Client: What is the target, and where does the binder sit on it?

Consultant: It is translation initiation factor IF-3 from Bacillota, a protein that helps bacterial ribosomes begin translation. The site spans several strands, their adjoining loops and a neighbouring helix.

Client: The target sequence is: MEVAFISRFDNKKPKQPDELVNEKIRFKEVLVIDQNGDQLGVKSRNQAIDIAYNEGLDLVCVAPNAKPPVCRIMDFGKYRFEQQKKAKEMKRNSKVVAVKETQLSVTIDVHDKNVKLKRTLKWLEEGNKVKVAIRFRGRQLAHMDLGKKVIDDFVAECAEVGQIEKPAKLEGRTLTAIIAPKKK

The starting design, a helical minibinder of 66 residues, is: SRRERRRRIVRAAAALMRTYFADYFRRRRGGEEPTEAEERAMNEFLNYLYFFLNSDEIAFIFRELQ

Backbone model:
């Protein structure tokens, strides 16, 4: 409420991307991860806030679009400090790295491939690693060589902004490669 | 220790993902594409995990859930 009336002429950097913390969390039910990383299960919002309060910690929503939304009990100030520290280090040394996923198929057509390629290139330009995967169904596993070629061709098309970090490797029925963003 | 904390987070994340991201992995195993909602939620959770884990540890979790 009070924040809204001062935002008209605000040169201040906003708070870090809105993490929903404590009373800012409006979901009725959330999955709660405790301070040790163990799940406490689905709790009502008020129960989750009370659990965090009784531990002297904060309830932080880490995946608001999950079903149910996922929250963790932690020291938000420490978490935010570590995030800021990591961001500073990445500015000096390169970038924040997150892993995005692009799923292809053995039979992907050129149009669908180009749509996924554009998205993958954007993620790499933004400094994210991209996991490229092909899942084989039924008899498709016999076409492993074709799947590898699809991934290798896709990786080659990313060469201006990315480079292979982990080559295509079969994990169960999924062929997976990881592309890292190029350092400029 | 820092190494023990990372291993604990890896195990807990794997257990959580097995339960609450089950549809994402079921579609992956079945060759279906995740829904946009499932993909968004997974990317949010991965961004959270990245602050504690490196890409090798995250890849290990994905191998465990196949």
């Amino acid at each position: 409420m009070e924040v809204a009336f001062i935002s008209r002429f605000d040169n201040k950097k906003p708070k870090q991307p809105d993490e929903l913390v404590n009373e800012k969390i409006r979901f009725k039910e959330v999955l709660v991860i405790d301070q040790n990383g163990d799940q406490l299960g689905v709790k009502s919002r008020n129960q989750a806030i009370d659990i965090a309060y009784n531990e002297g910690l904060d309830l932080v929503c880490v995946a608001p679009n999950a079903k149910p939304p996922v929250c963790r009990i932690m020291d938000f100030g420490k978490y935010r400090f570590e995030q800021q520290k990591k961001a500073k280090e990445m500015k000096r040394n390169s970038k924040v790295v997150a892993v995005k996923e692009t799923q292809l198929s053995v039979t992907i057509d050129v149009h669908d491939k180009n749509v996924k390629l554009k998205r993958t290139l954007k993620w790499l330009e933004e400094g994210n690693k991209v996991k490229v995967a092909i899942r084989f169904r039924g008899r498709q596993l016999a076409h492993m060589d074709l799947g590898k070629k699809v991934i290798d061709d896709f990786v080659a098309e990313c060469a201006e902004v990315g480079q292979i970090e982990k080559p295509a490797k079969l994990e169960g029925r999924t062929l997976t490669a990881i592309i890292a963003p190029k350092k400029k | 220790s820092r190494r023990e904390r990372r291993r604990r987070i890896v195990r807990a994340a794997a257990a959580l993902m097995r339960t609450y991201f089950a549809d994402y992995f079921r579609r992956r195993r079945g060759g279906e594409e995740p829904t946009e909602a499932e993909e968004r939620a997974m990317n949010e959770f991965l961004n959270y995990l990245y602050f504690f884990l490196n890409s090798d540890e995250i890849a290990f979790i994905f191998r465990e859930l196949q």

What kind of evidence do we have?

Consultant: All the structures and binding outcomes here come from computation, and none from measurement. Each mutant is built on the running best and compared with it.

Client: Take E44Q. Glu44, in the binder's second helix, rests against the target's Ala63, Pro64 and Asn65, and hydrogen-bonds to Asn65, including its backbone. What happens?

Consultant: The mutant is predicted to bind worse, so Glu44 stays. The model cannot place this mutant reliably, which leaves no new contacts to read. Glutamine keeps the length but loses the charge and swaps an acceptor oxygen for a donor group, which may suit that loop less well.

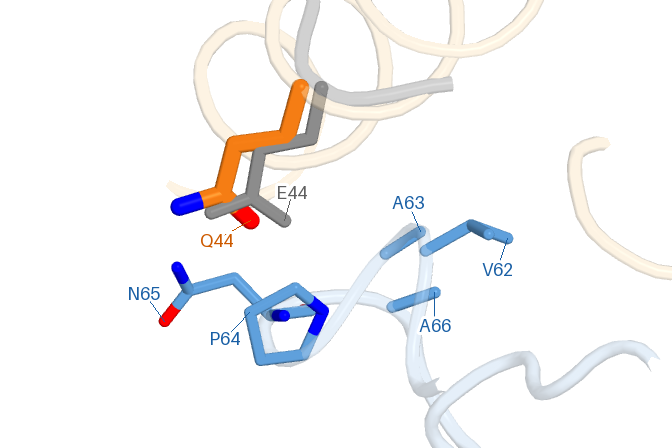
E44Q laid onto the earlier pose beside target Val62 to Ala66, with the old side chain gray, the new one orange and the target's residues blue. The close-ups each come from a single predicted structure, whose polar contacts are dashed; the text goes by what most predictions agree on, which may be fewer bonds.

Client: What about F21Y? Phe21, in the first helix, lies against the target's Ala66.

Consultant: It ranks lower, with no trustworthy placement on the target. Possibly the added hydroxyl is hard to accommodate in a nonpolar spot. Phe21 is retained.

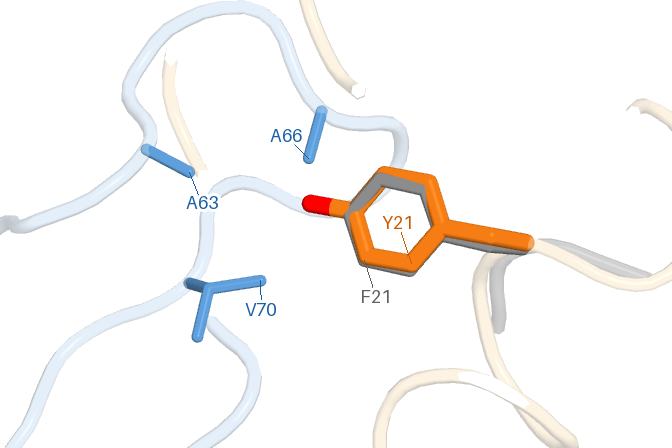
F21Y laid onto the earlier pose, with target Ala63, Ala66 and Val70.

Client: R63N changes the third helix, where Arg63 forms a salt bridge with the target's Glu171.

Consultant: The ranking is about the same, and the change is not kept. Asn63 has no lasting contact, so the bridge seems to contribute little. Binder Arg28 also loses its closeness to the like-charged target Lys131, which could offset a loss.

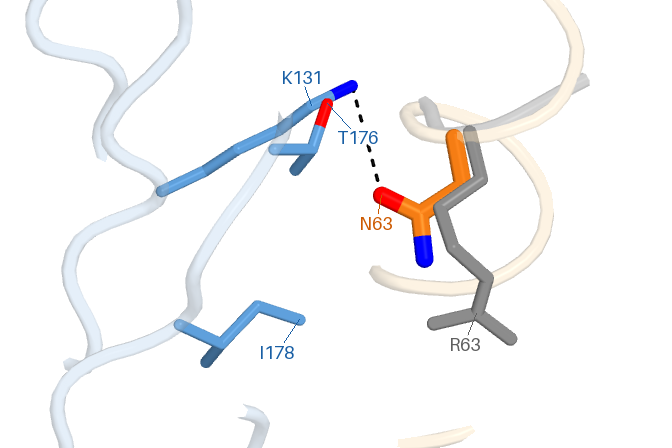
R63N with the old binder laid onto the new pose, near target Lys131, Thr176 and Ile178.

Client: And Q66N? Gln66 ends the binder and makes no regular contact with the target.

Consultant: Predicted binding is essentially unchanged, and we stay with the starting design. Asn66 is just as detached. The bridge from binder Arg63 to target Glu171 disappears here too, again suggesting it is dispensable.

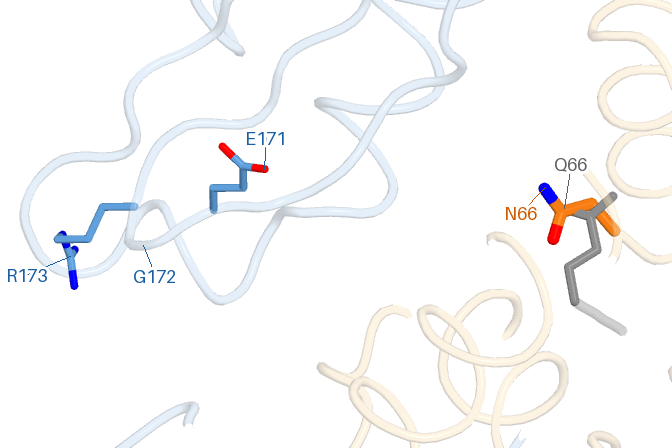
Q66N with target Glu171, Gly172 and Arg173.

Client: How does F25Y fare? Phe25, in the first helix, has no consistent target contact either.

Consultant: This mutant is predicted to bind worse and is set aside. Its position on the target is uncertain, and the contacts do not explain the drop. The hydroxyl might disturb the binder's own packing.

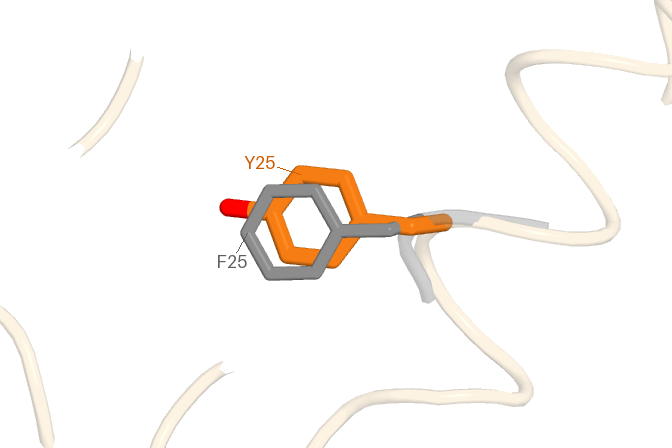
F25Y laid onto the earlier pose, with no target residue close enough to draw.

Client: I9L is earlier in that helix, where Ile9 makes no sustained contact with the target.

Consultant: It ranks higher and becomes the running best. Leu9 grazes the target's Asn36 and Gly37, while binder Arg29 and Gly30 let go of target Arg135 and Arg137. Such light contact is a thin explanation. Leucine generally favors helices more than isoleucine does, and branches farther from the backbone, so stability or reach may contribute.

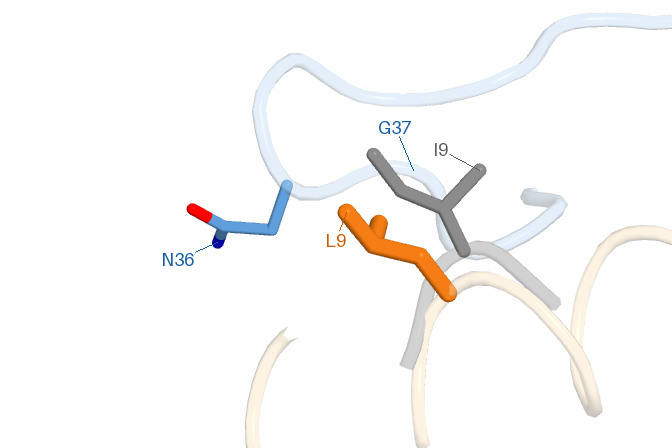
I9L with the old binder laid onto the new pose, beside target Asn36 and Gly37.

Client: What does L16M do? Leu16, also in the first helix, sits against the target's Leu31, Ile33 and Gln39.

Consultant: Predicted binding gets worse, so Leu16 remains. Methionine meets the same residues, but the binder shifts and its Phe45 loses touch with target Ala63. A flexible, unbranched chain may seat less firmly on this largely hydrophobic patch.

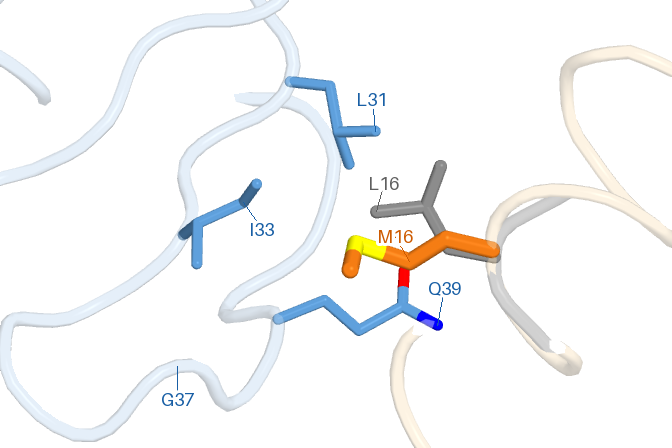
L16M with the old binder laid onto the new pose, showing target Leu31, Ile33, Gly37 and Gln39.

Client: Q66I puts a hydrophobic residue in place of the unengaged terminal Gln66.

Consultant: It ranks about level with the running best and is not adopted. The pose moves, yet Ile66 finds no stable partner. This end of the binder appears to matter little.

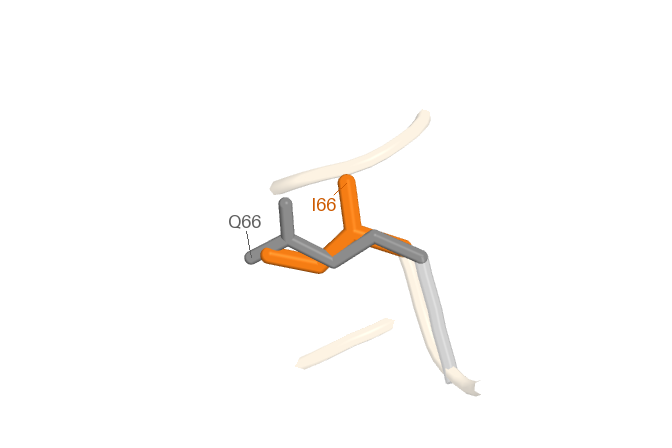
Q66I with the old binder laid onto the new pose and no target residue near enough to draw.

Client: Consider Y24R. Tyr24, in the first helix, hydrogen-bonds to target Glu101 in the starting design, but has no persistent contact in the running best.

Consultant: The mutant is predicted to bind far worse, and Tyr24 stays. No dependable pose emerges, so the cause is unclear. The ring may support the binder's fold, or another positive charge may be unwelcome on this arginine-rich helix.

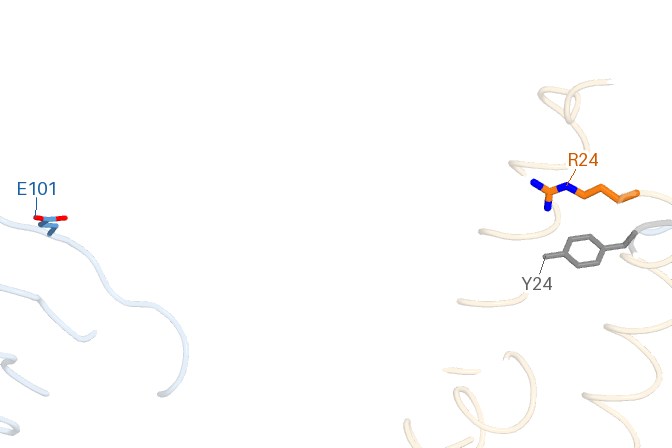
Y24R with target Glu101.

Client: Then F51V? In the running best, Phe51 on the second helix leans on the target helix at Tyr79 and Gln83.

Consultant: This one ranks far higher and takes over as the running best. Val51 keeps both partners and adds target Glu82. The binder repositions, bringing its Tyr48 against target Met74 and Tyr79, while its Tyr20 leaves target Val42. The bulky ring may have prevented the second helix from settling in.

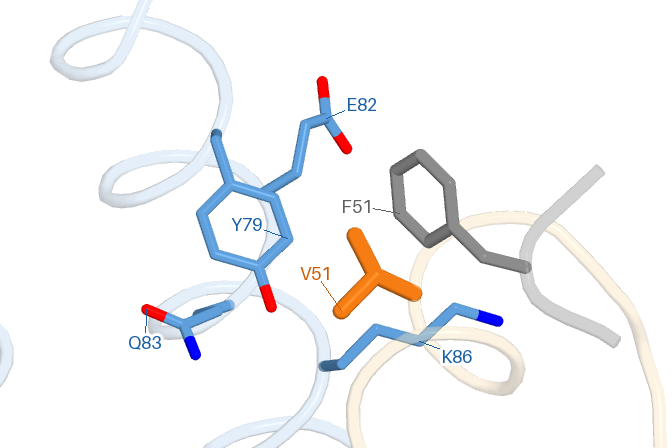
F51V with target Tyr79, Glu82, Gln83 and Lys86.

Client: A12S/L16I/Y48F makes three changes together. Ala12, in the first helix, only brushes target Gly37 and Asp38, and Leu16 contacts target Leu31, Ile33 and Gln39. Tyr48 lies against target Val62, Arg72, Met74 and Tyr79, with a hydrogen bond to Arg72.

Consultant: The combination is predicted to bind better, and all three changes carry forward. Ser12 hydrogen-bonds to the backbone of target Gly37 and Gln39, and Ile16 keeps leucine's partners. Phe48 gives up the hydrogen bond but adds target Ile33 to its neighbours. As the pose shifts, binder Arg5 and Arg8 reach the target loop from Asn36 to Asp38, and binder Phe21 leaves target Ala66.

A small hydroxyl plausibly suits exposed loop backbone, and a plain ring suits a mostly nonpolar surface. Still, no single change can be given the credit.

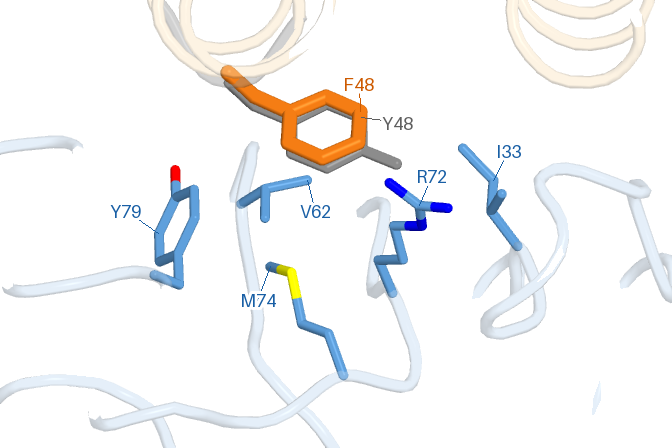
Y48F with the old binder laid onto the new pose, among target Ile33, Val62, Arg72, Met74 and Tyr79.

Client: What of S55D? Ser55, in the third helix, has no regular target partner in the running best.

Consultant: The ranking hardly moves, so Ser55 is left in place. Asp55 forms no lasting contact either, which probably explains why the added charge makes so little difference.

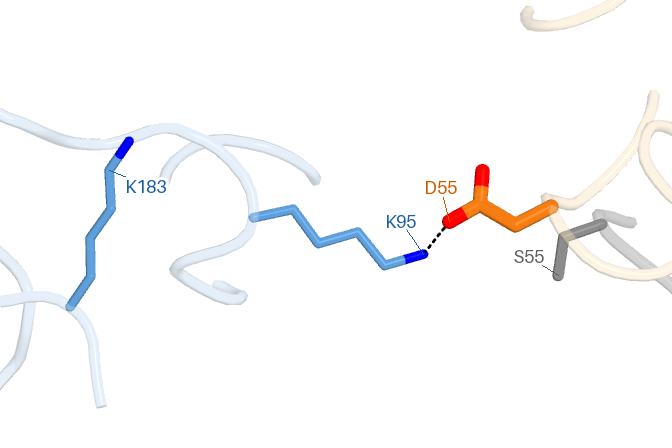
S55D with target Lys95 and Lys183.

Client: V51L enlarges Val51, which now touches the target's Tyr79 and Gln83.

Consultant: It ranks lower, and valine stays. Leu51 reaches target Glu82 and Lys86 as well, but binder Phe48 and Phe52 both lose target Tyr79. Taken with phenylalanine's showing here, this suggests that a larger side chain gains its own contacts at its neighbours' expense.

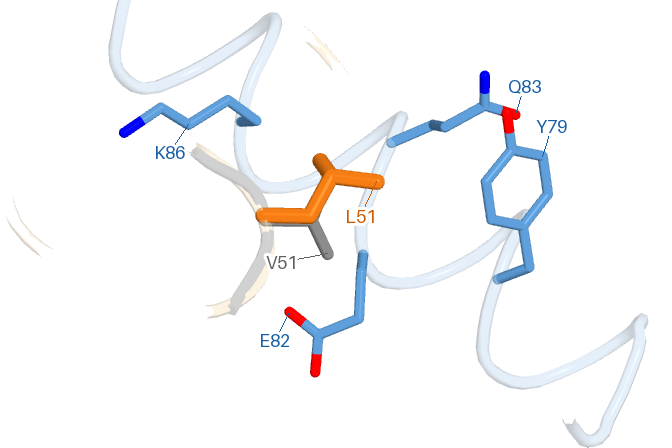
V51L with target Tyr79, Glu82, Gln83 and Lys86.

Client: How about I16T, given that Ile16 covers the target's Leu31, Ile33 and Gln39?

Consultant: Binding is predicted to be far worse, so Ile16 is kept. Of those partners, Thr16 retains only Ile33. The binder shifts, gaining contacts with target Gly37 and Gln39, but its Arg5 and Arg8 come away from that loop. Threonine is branched like isoleucine, yet probably too short and polar to cover the patch.

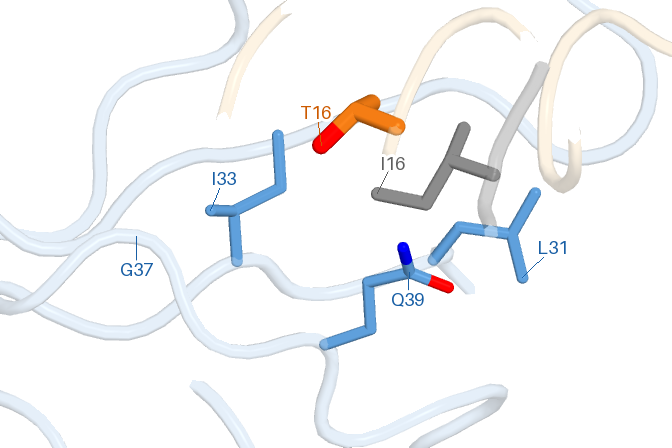
I16T with target Leu31, Ile33, Gly37 and Gln39.

Client: L9I restores the original residue. Leu9 now rests on the target's Ile33 and Gly37.

Consultant: The reversal ranks lower, leaving Leu9 in place. Ile9 only skims target Gly37 and Arg72 and misses Ile33. Binder Arg8 also stops resting against target Asp38, although binder Tyr20 regains target Val42. Leucine is favored in both backgrounds, and here its reach to Ile33 may be part of the reason.

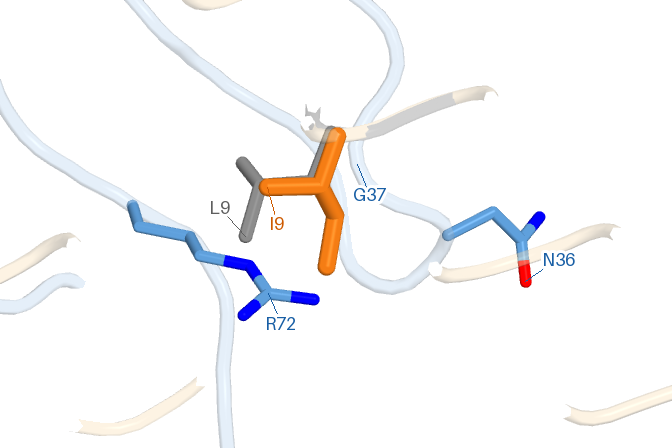
L9I with the old binder laid onto the new pose, near target Asn36, Gly37 and Arg72.

Client: Which design comes out best overall?

Consultant: The one carrying I9L/A12S/L16I/Y48F/F51V. It ranks far higher than the starting design, and its interface is predicted with confidence. Its sequence is: SRRERRRRLVRSAAAIMRTYFADYFRRRRGGEEPTEAEERAMNEFLNFLYVFLNSDEIAFIFRELQ

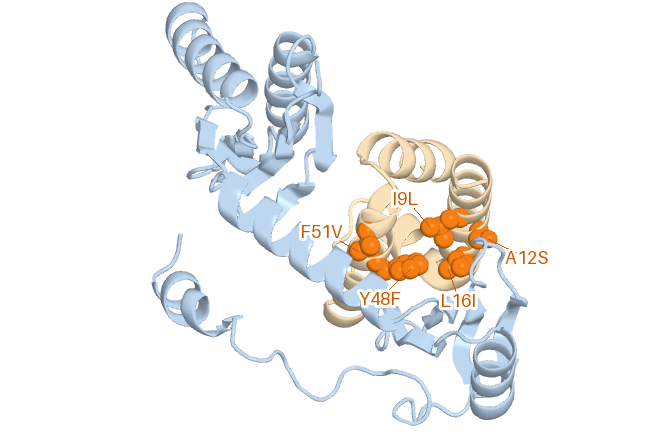
The whole final complex, with the target pale blue, the binder pale orange and the side chains that differ from the start as orange spheres.

Client: So what does this target want from a binder?

Consultant: The predictions favor branched hydrophobic side chains on the first helix, with leucine at 9 and isoleucine or leucine at 16, over the target's Leu31 and Ile33. Beside them, binder Ser12 bonds to the loop backbone, and binder Arg8 and Arg11 pair with target Asp38.

On the second helix, they favor glutamate at 44 against target Asn65 and a compact valine at 51 against target Tyr79 and Gln83. Binder Phe45, Phe48 and Phe52 cover the surface formed by target Val62, Val70, Met74 and Tyr79. Ser12, Ile16 and Phe48 arrive as a group, so their individual benefit is uncertain.

The models argue against glutamine at binder position 44, isoleucine at 9, methionine or threonine at 16, and larger residues at 51. They also favor leaving binder Phe21, Tyr24 and Phe25 alone, even though none touches the target steadily in the final design. The changes tried at binder positions 55, 63 and 66 make little predicted difference.